The target was a C-type lectin domain-containing protein from Mytilus.

Target sequence, possibly a single domain of the protein: MHRQLYVPPSCADCYSYATSTYRIIEDTVDWKTARNSCYNFGGKLVELETKEENEFIKDTLTYRNADATYYLGGYMFNANDGIRWITTPSQAMTFTDWAAGEPNNPITELCLGSYGPFKYQWIDLPCNWLKSYICEFQE

Starting nanobody (VHH), numbered sequentially along the chain: QVQLVESGGGLVQAGGSLRLSCAASGFTDNNYYGAWYRQAPGKEREWVAAIGPSGSSTKYADSVKGRFTISRDNAKNTVYLQMNSLKPEDTAVYYCYVDGPYTYWGQGTQVTVSA

Folding the sequences together gives this model.
């Protein structure tokens, strides 16, 4: 059974790589709202599972010269496991792009972000902060 | 209400040093990322350096690495940029940037490096 491909309406802030389309959303919301927004569009918060996918996103954000923090689809379900992708919470991440000295936030409800001043490498941040975000749509 | 006040800019001769300060008020804790950006006339704004909440995560633009040091004093809610071995190319308005619950920019402080 093939999943029906969802393609969003015309999108000036959308970028495609391999079999995925990514939408960069500059509006700032908390992580849960960002997650729900991506689901409502028919996608998910972006999950960067390979170096190649991650580099594409970093190049895209650099091209936009955005200098912002973008929520990704990572969440700390419990402190002992660290941040995991929300679609595979039982699996530790195999690829990561933590900025030097990250993760380092001591609180227990943390989310994953791509941080512009660290050249879009990853940071852990409180999930109630208001940030931009990236949705991913699988073709 | 969060406010960022930059200070420490001024005129300095090449090879000299300046220390910029960004005093952040209105935060309830120190859990925010700090950064410095600069903008020379007619140029796009350029990232210079960034520092994480604990002060242990730092990153520098290649053009300033080895000459500039970002630091923070969490007791004073202040982020610093120590600028050594200044060059005329460092002339710009320097802006403090703070990324916490919201994103904040300072008003900027002028740094002018004469030959």
């Amino acid at each position: 059974m093939h999943r029906q491909l969802y393609v969003p309406p015309s999108c000036a802030d959308c970028y495609s790589y391999a079999t995925s389309t990514y939408r960069i959303i500059e509006d700032t919301v908390d992580w849960k709202t960002a997650r729900n927004s991506c689901y409502n569009f028919g996608g998910k918060l972006v999950e960067l599972e390979t170096k190649e996918e991650n580099e594409f996103i970093k190049d895209t954000l650099t091209y936009r010269n955005a200098d912002a923090t973008y929520y990704l689809g990572g969440y700390m379900f419990n402190a002992n496991d660290g941040i995991r992708w929300i679609t595979t919470p039982s699996q530790a991440m195999t690829f990561t792009d933590w900025a030097a000295g990250e993760p380092n936030n001591p609180i227990t409800e943390l989310c994953l972000g791509s941080y512009g001043p660290f050249k879009y490498q990853w940071i852990d941040l409180p999930c109630n902060w208001l940030k931009s975000y990236i949705c991913e749509f699988q073709e | 209400q969060v406010q960022l006040v930059e200070s420490g800019g001024g005129l300095v001769q090449a090879g000299g040093s300046l220390r910029l300060s960004c005093a952040a008020s209105g935060f309830t804790d120190n859990n925010y990322y700090g950064a410095w950006y600069r903008q020379a006339p007619g140029k796009e704004r350029e990232w210079v350096a960034a520092i994480g909440p604990s002060g242990s995560s730092t990153k520098y633009a290649d053009s300033v690495k080895g000459r500039f040091t970002i630091s923070r004093d969490n007791a004073k809610n202040t982020v610093y940029l120590q600028m050594n071995s200044l060059k005329p190319e460092d002339t710009a308005v320097y802006y403090c940037y703070v990324d916490g619950p919201y994103t904040y920019w300072g008003q900027g402080t002028q740094v002018t490096v004469s030959a």

All structures and changes in binding described here were predicted by computation rather than measured.

The first variant had phenylalanine in place of the binder's Ala50, a CDR2 residue that rested against the target's Phe118. The swap was a predicted loss for binding, and the starting design remained the parent. No reliable pose emerged, possibly because the ring needed more room than the site offered.

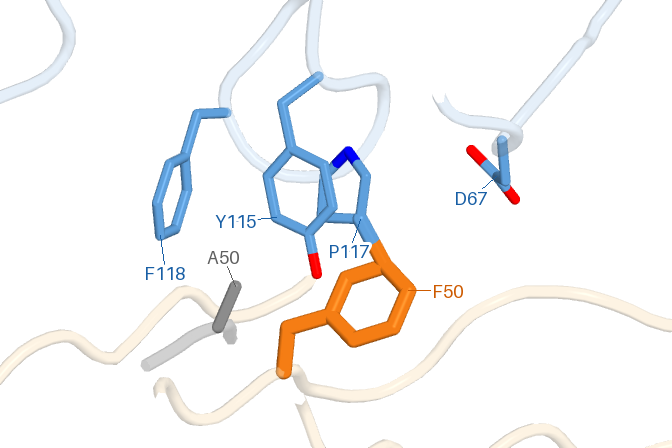
Phenylalanine in place of Ala50 near target Pro117 and Phe118, with the old side chain in gray, the new one in orange and target residues in blue. Dashes in these pictures mark polar contacts in a single prediction; some don't hold up in repeat predictions, and the text doesn't count them.

Isoleucine was tried in place of Tyr33 in CDR1. The tyrosine hydrogen-bonded to the target's Glu102 and packed against that residue, Tyr115, Phe118, Ile123 and Trp129. The computed effect on binding was unfavorable. The complex could not be modelled with confidence, but isoleucine lacks both the hydroxyl and the broad ring that probably anchored this position.

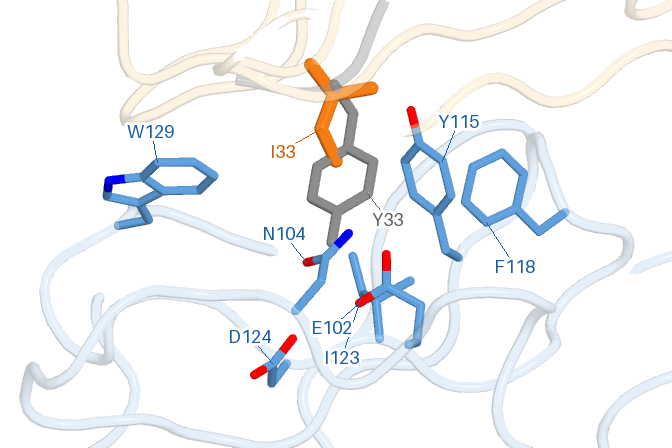
Isoleucine in place of Tyr33, with target Glu102, Tyr115, Phe118, Ile123 and Trp129.

Also in CDR1, Asn31 hydrogen-bonded to the target's Asn105 and lay against its Trp129. Carrying serine in place of Asn31, the binder formed a weaker predicted interaction than the parent did. Its placement was uncertain, although serine may have been too short to reach both partners.

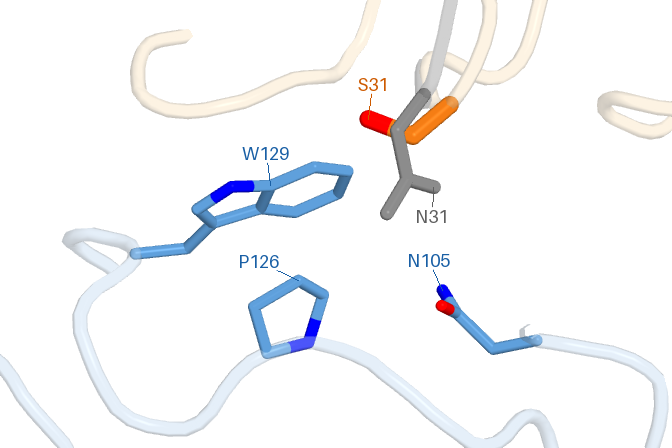
Serine in place of Asn31, with target Asn105, Pro126 and Trp129.

Glutamate was placed in CDR3 in place of Gly100, whose backbone hydrogen-bonded to the target's Lys131. In this variant, predicted recognition of the target was far poorer than in the parent, and no dependable pose was found. Despite the nearby positive charge, the loop may have needed glycine's small size or backbone freedom.

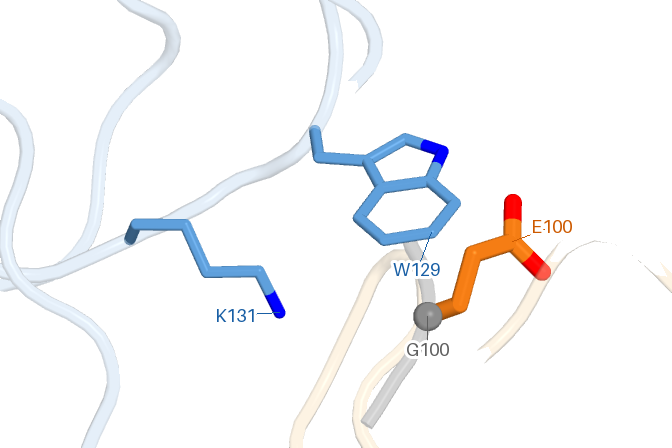
Glutamate in place of Gly100, overlaid on the parent's pose, with target Trp129 and Lys131.

Introduced in place of the binder's Ala50, which touched the target's Phe118, serine left the predicted affinity about the same, and the swap was not kept. Serine preserved that contact, packed against the target's Pro117 and hydrogen-bonded to its backbone. It was evidently small enough to fit, though the new bond may only have repaid the cost of removing water from the hydroxyl.

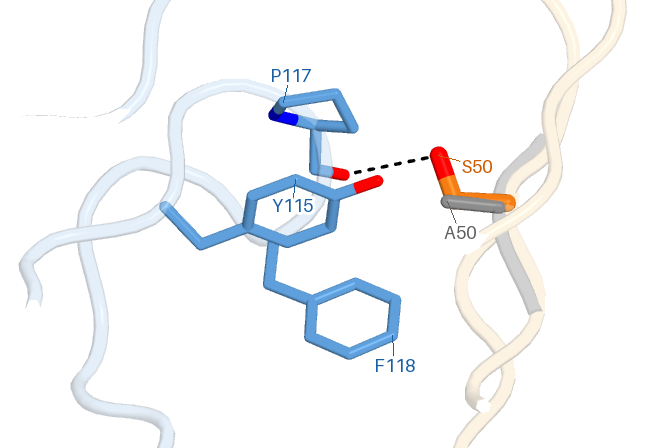
Serine in place of Ala50, with target Tyr115, Pro117 and Phe118.

The next variant had leucine in place of the binder's Tyr33, the residue bonded to the target's Glu102 and set among its aromatic side chains. This was a modelled loss for binding, with no trustworthy pose. As with isoleucine, hydrophobic character alone seemed insufficient.

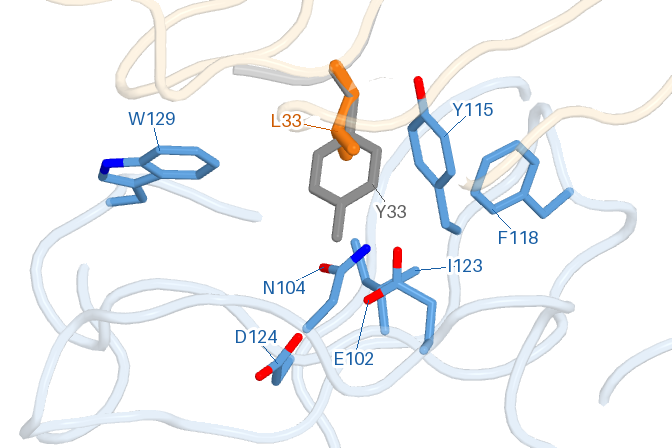
Leucine in place of Tyr33, with target Glu102, Tyr115, Phe118, Ile123 and Trp129.

Arginine was tried in place of Pro101 in CDR3. The proline lay against the target's Trp129 and shared a backbone-to-backbone hydrogen bond with its Leu130. The predicted effect on binding was favorable, and this variant became the parent. Arginine made the same contacts, so these did not explain the gain. Its long, cationic side chain may have suited the tryptophan ring, or removing proline may have relaxed the loop.

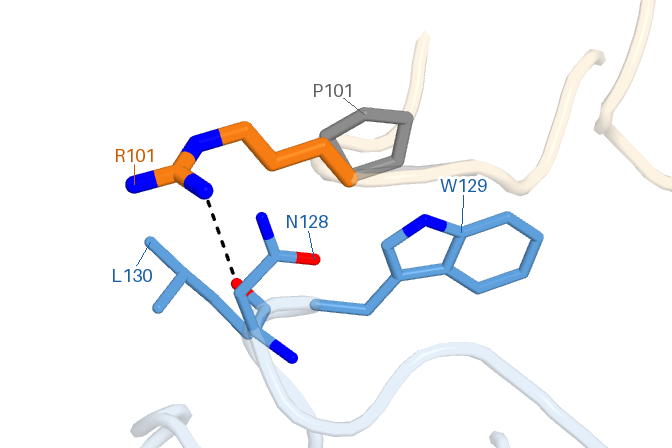
Arginine in place of Pro101, with target Asn128, Trp129 and Leu130.

In the same loop, Asp99 hydrogen-bonded to the target's Thr69, touched Tyr115 and formed a salt bridge with Lys131. Carrying methionine in place of Asp99, the binder formed a stronger predicted interaction than the parent, and the swap was retained alongside Arg101. Methionine gave up the polar bonds and packed against the target's Thr69, Tyr115, Trp129 and Lys131, suggesting that this partly aromatic site preferred a flexible nonpolar chain to a charge. Elsewhere, the binder's Ala35 met the target's Pro117, while framework Tyr37 gained a hydrogen bond and Arg45 a salt bridge to the target's Asp67. The binder's Ser57 stopped packing against target Glu102.

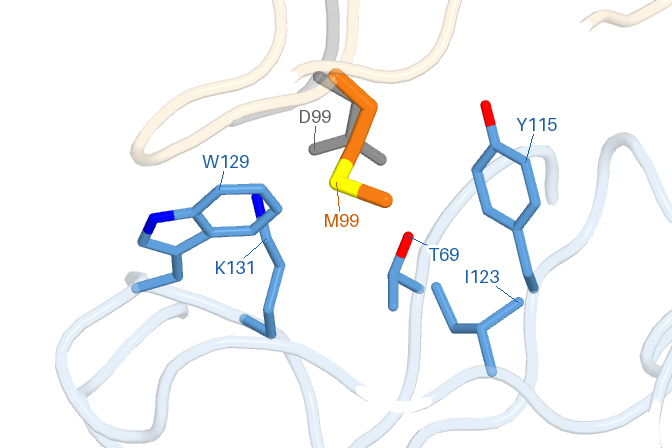
Methionine in place of Asp99, with target Thr69, Tyr115, Trp129 and Lys131.

Methionine was then tested in place of the binder's Tyr33, which still engaged the target's Glu102 and the surrounding hydrophobic residues. Computed recognition of the target was far poorer than in the parent, and the binding mode was unresolved. A flexible chain apparently could not stand in for the flat ring and its hydroxyl.

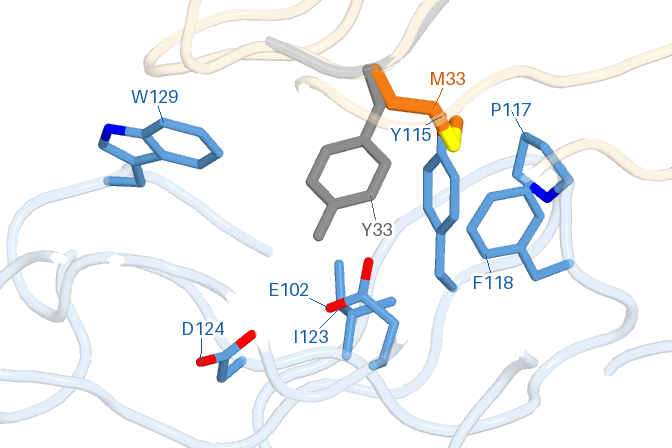
Methionine in place of Tyr33, overlaid on the parent's pose, with target Glu102, Tyr115, Phe118 and Trp129.

Ala35 of CDR1 sat against the target's Pro117. Introduced in place of Ala35, tyrosine severely compromised the predicted affinity. No convincing complex was obtained, and the large ring had probably crowded a spot that a methyl group already filled.

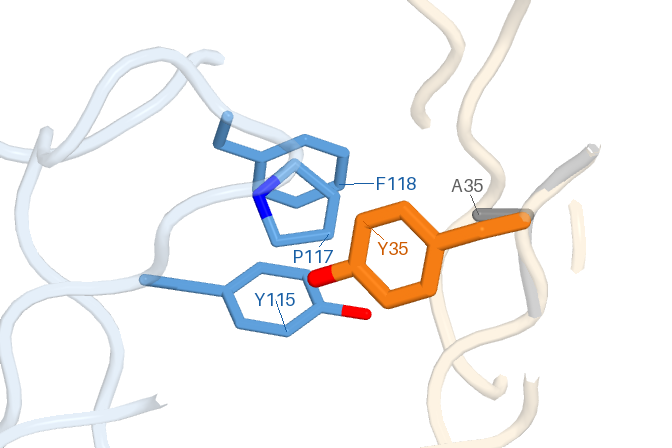
Tyrosine in place of Ala35, overlaid on the parent's pose, with target Tyr115, Pro117 and Phe118.

Another variant had proline in place of the binder's Tyr33, the partner of the target's Glu102 and its aromatic neighbors. The swap was a large predicted loss for binding. The pose shifted, and Pro33 lay against a different patch of the target, made up of Arg23, Phe41 and Phe137. The binder's Asn31 lost target Asn105 and Trp129, and its Lys59 lost target Lys119. Without the tyrosine, the original arrangement seemed not to hold.

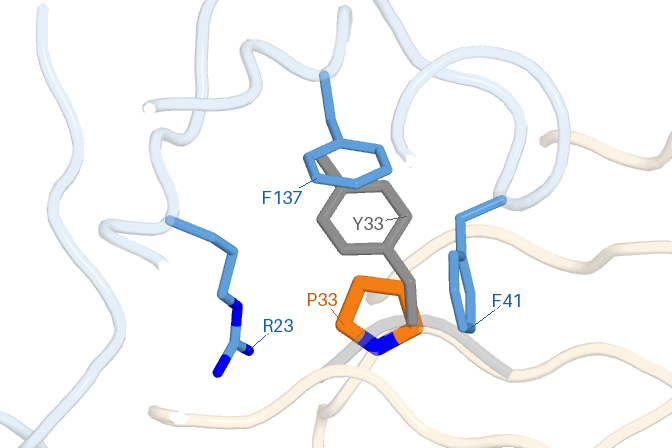
Proline in place of Tyr33, with target Arg23, Phe41 and Phe137.

Leucine in place of Tyr33 was revisited, now in the parent bearing Met99 and Arg101, where the tyrosine kept its bond to the target's Glu102 and its packing. The modelled effect on binding was strongly unfavorable, again without a credible pose. The CDR3 swaps had apparently not relieved the dependence on tyrosine.

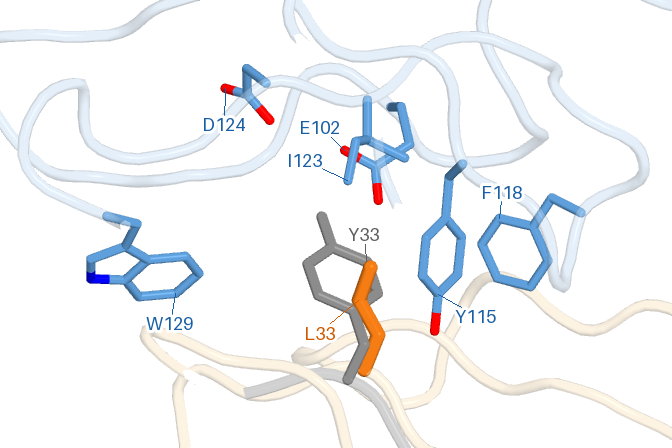
Leucine in place of Tyr33 in the updated parent, with target Glu102, Tyr115, Phe118 and Trp129.

Pro53 in CDR2 had no consistent contact with the target. Carrying arginine in place of Pro53, the binder formed a stronger predicted interaction than the parent, and this variant took over that role. Arginine hydrogen-bonded to the backbone and side chain of the target's Asn104 and packed against Asn104 and Asn105. Its length and hydrogen-bond donors probably let it engage a polar loop beyond proline's reach. The gain came although the binder's Tyr37 lost its hydrogen bond to target Asp67 and its Ser57 no longer touched target Phe118.

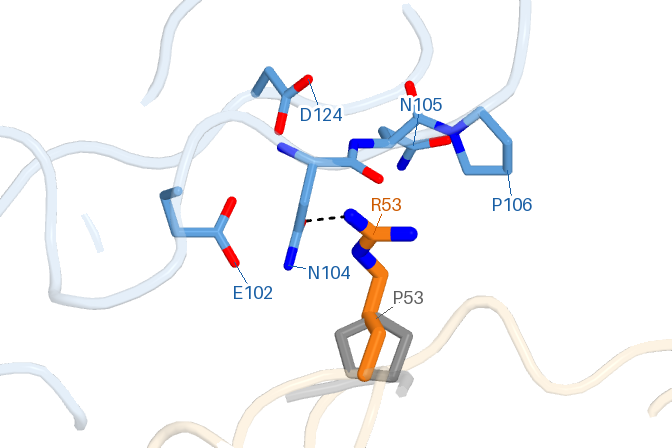
Arginine in place of Pro53, with target Glu102, Asn104, Asn105 and Asp124.

Glutamate was next put in place of the binder's Arg53, removing the side chain that held the target's Asn104 and Asn105. Predicted recognition of the target was far poorer than in the parent, and no pose could be assigned with confidence. Glutamate could not donate arginine's hydrogen bonds, and its charge may have been repelled by the target's nearby Glu102 and Asp124.

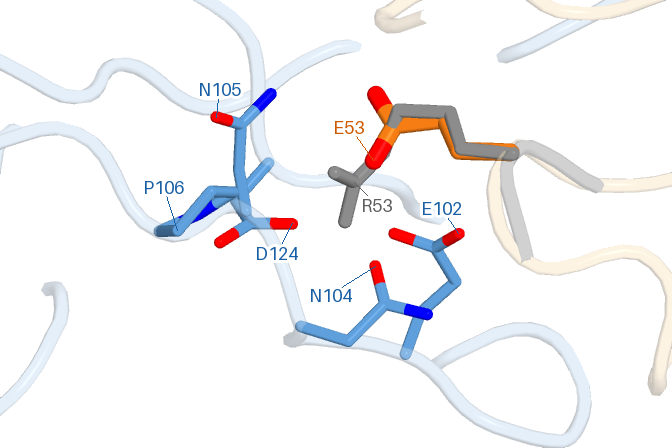
Glutamate in place of Arg53, overlaid on the parent's pose, with target Glu102, Asn104, Asn105 and Asp124.

By this stage the binder's Ala50 touched both Pro117 and Phe118 of the target. Introduced in place of Ala50, aspartate sharply reduced the computed affinity and left the pose in doubt. Burying a charge against these nonpolar rings was probably costly. Together with the phenylalanine and serine variants, this suggested a need for a small, uncharged residue.

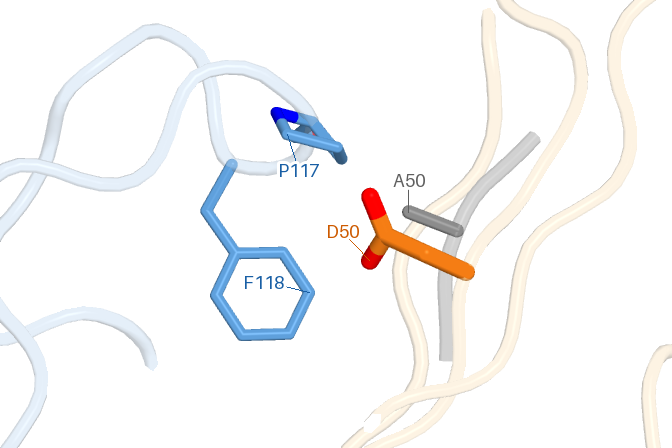
Aspartate in place of Ala50, with target Pro117 and Phe118.

Isoleucine was tried in place of Tyr97 in CDR3, which hydrogen-bonded to the backbone of the target's Asp67 and lay against its Tyr115 and Pro117. The swap was a predicted loss for binding. Isoleucine made no lasting contact with the target, probably because it was too short and had no hydroxyl. In the framework, Trp47 lost its hydrogen bond to the backbone of target Pro117, and Trp105 lost contact with target Asp67.

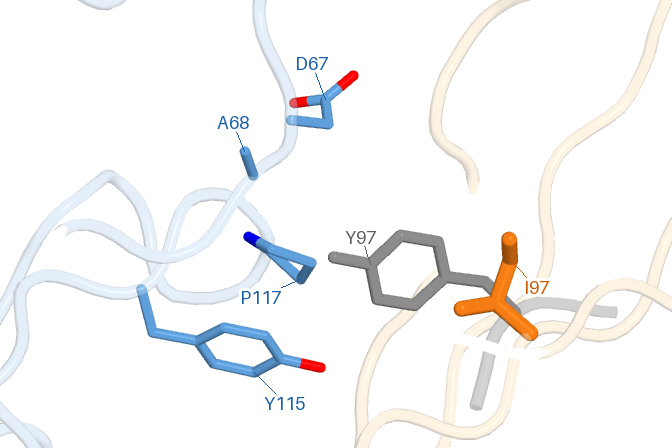
Isoleucine in place of Tyr97, with target Asp67, Tyr115 and Pro117.

The best design overall had arginine in place of Pro53, methionine in place of Asp99 and arginine in place of Pro101. It was predicted to bind far better than the starting nanobody, and its interface was modelled with confidence.

Final sequence: QVQLVESGGGLVQAGGSLRLSCAASGFTDNNYYGAWYRQAPGKEREWVAAIGRSGSSTKYADSVKGRFTISRDNAKNTVYLQMNSLKPEDTAVYYCYVMGRYTYWGQGTQVTVSA

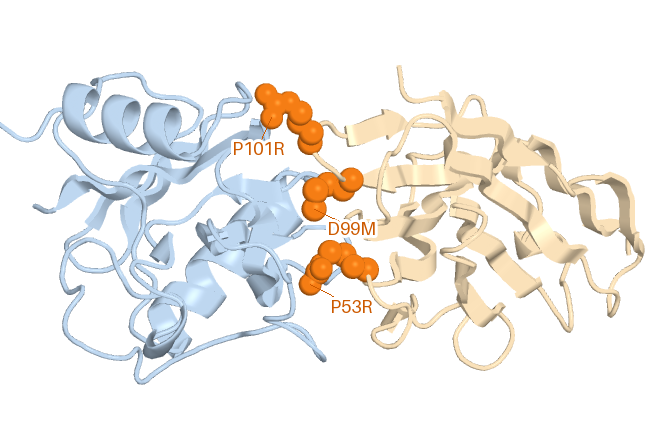
The final complex, with the target in pale blue, the binder in pale orange and the side chains that differ from the start as orange spheres.

The predictions favored a binder anchored by Tyr33, with its ring against the target's Tyr115, Phe118 and Ile123 and its hydroxyl available to Glu102. They also favored keeping Tyr97 to reach the target's Asp67 backbone, Asn31 beside target Asn105 and Trp129, and Gly100 next to target Lys131. Binder position 99 preferred nonpolar methionine to a salt-bridging aspartate. Arginine suited position 53, facing the target's Asn104, and position 101, where in the final model it lay on target Trp129 and bonded to the backbone of Asn128. Positions 35 and 50, against the target's Pro117 and Phe118, appeared to need small, uncharged side chains. The predictions disfavored bulky rings at those two positions, aliphatic replacements for Tyr33 or Tyr97, serine at position 31, and acidic residues at positions 50, 53 and 100.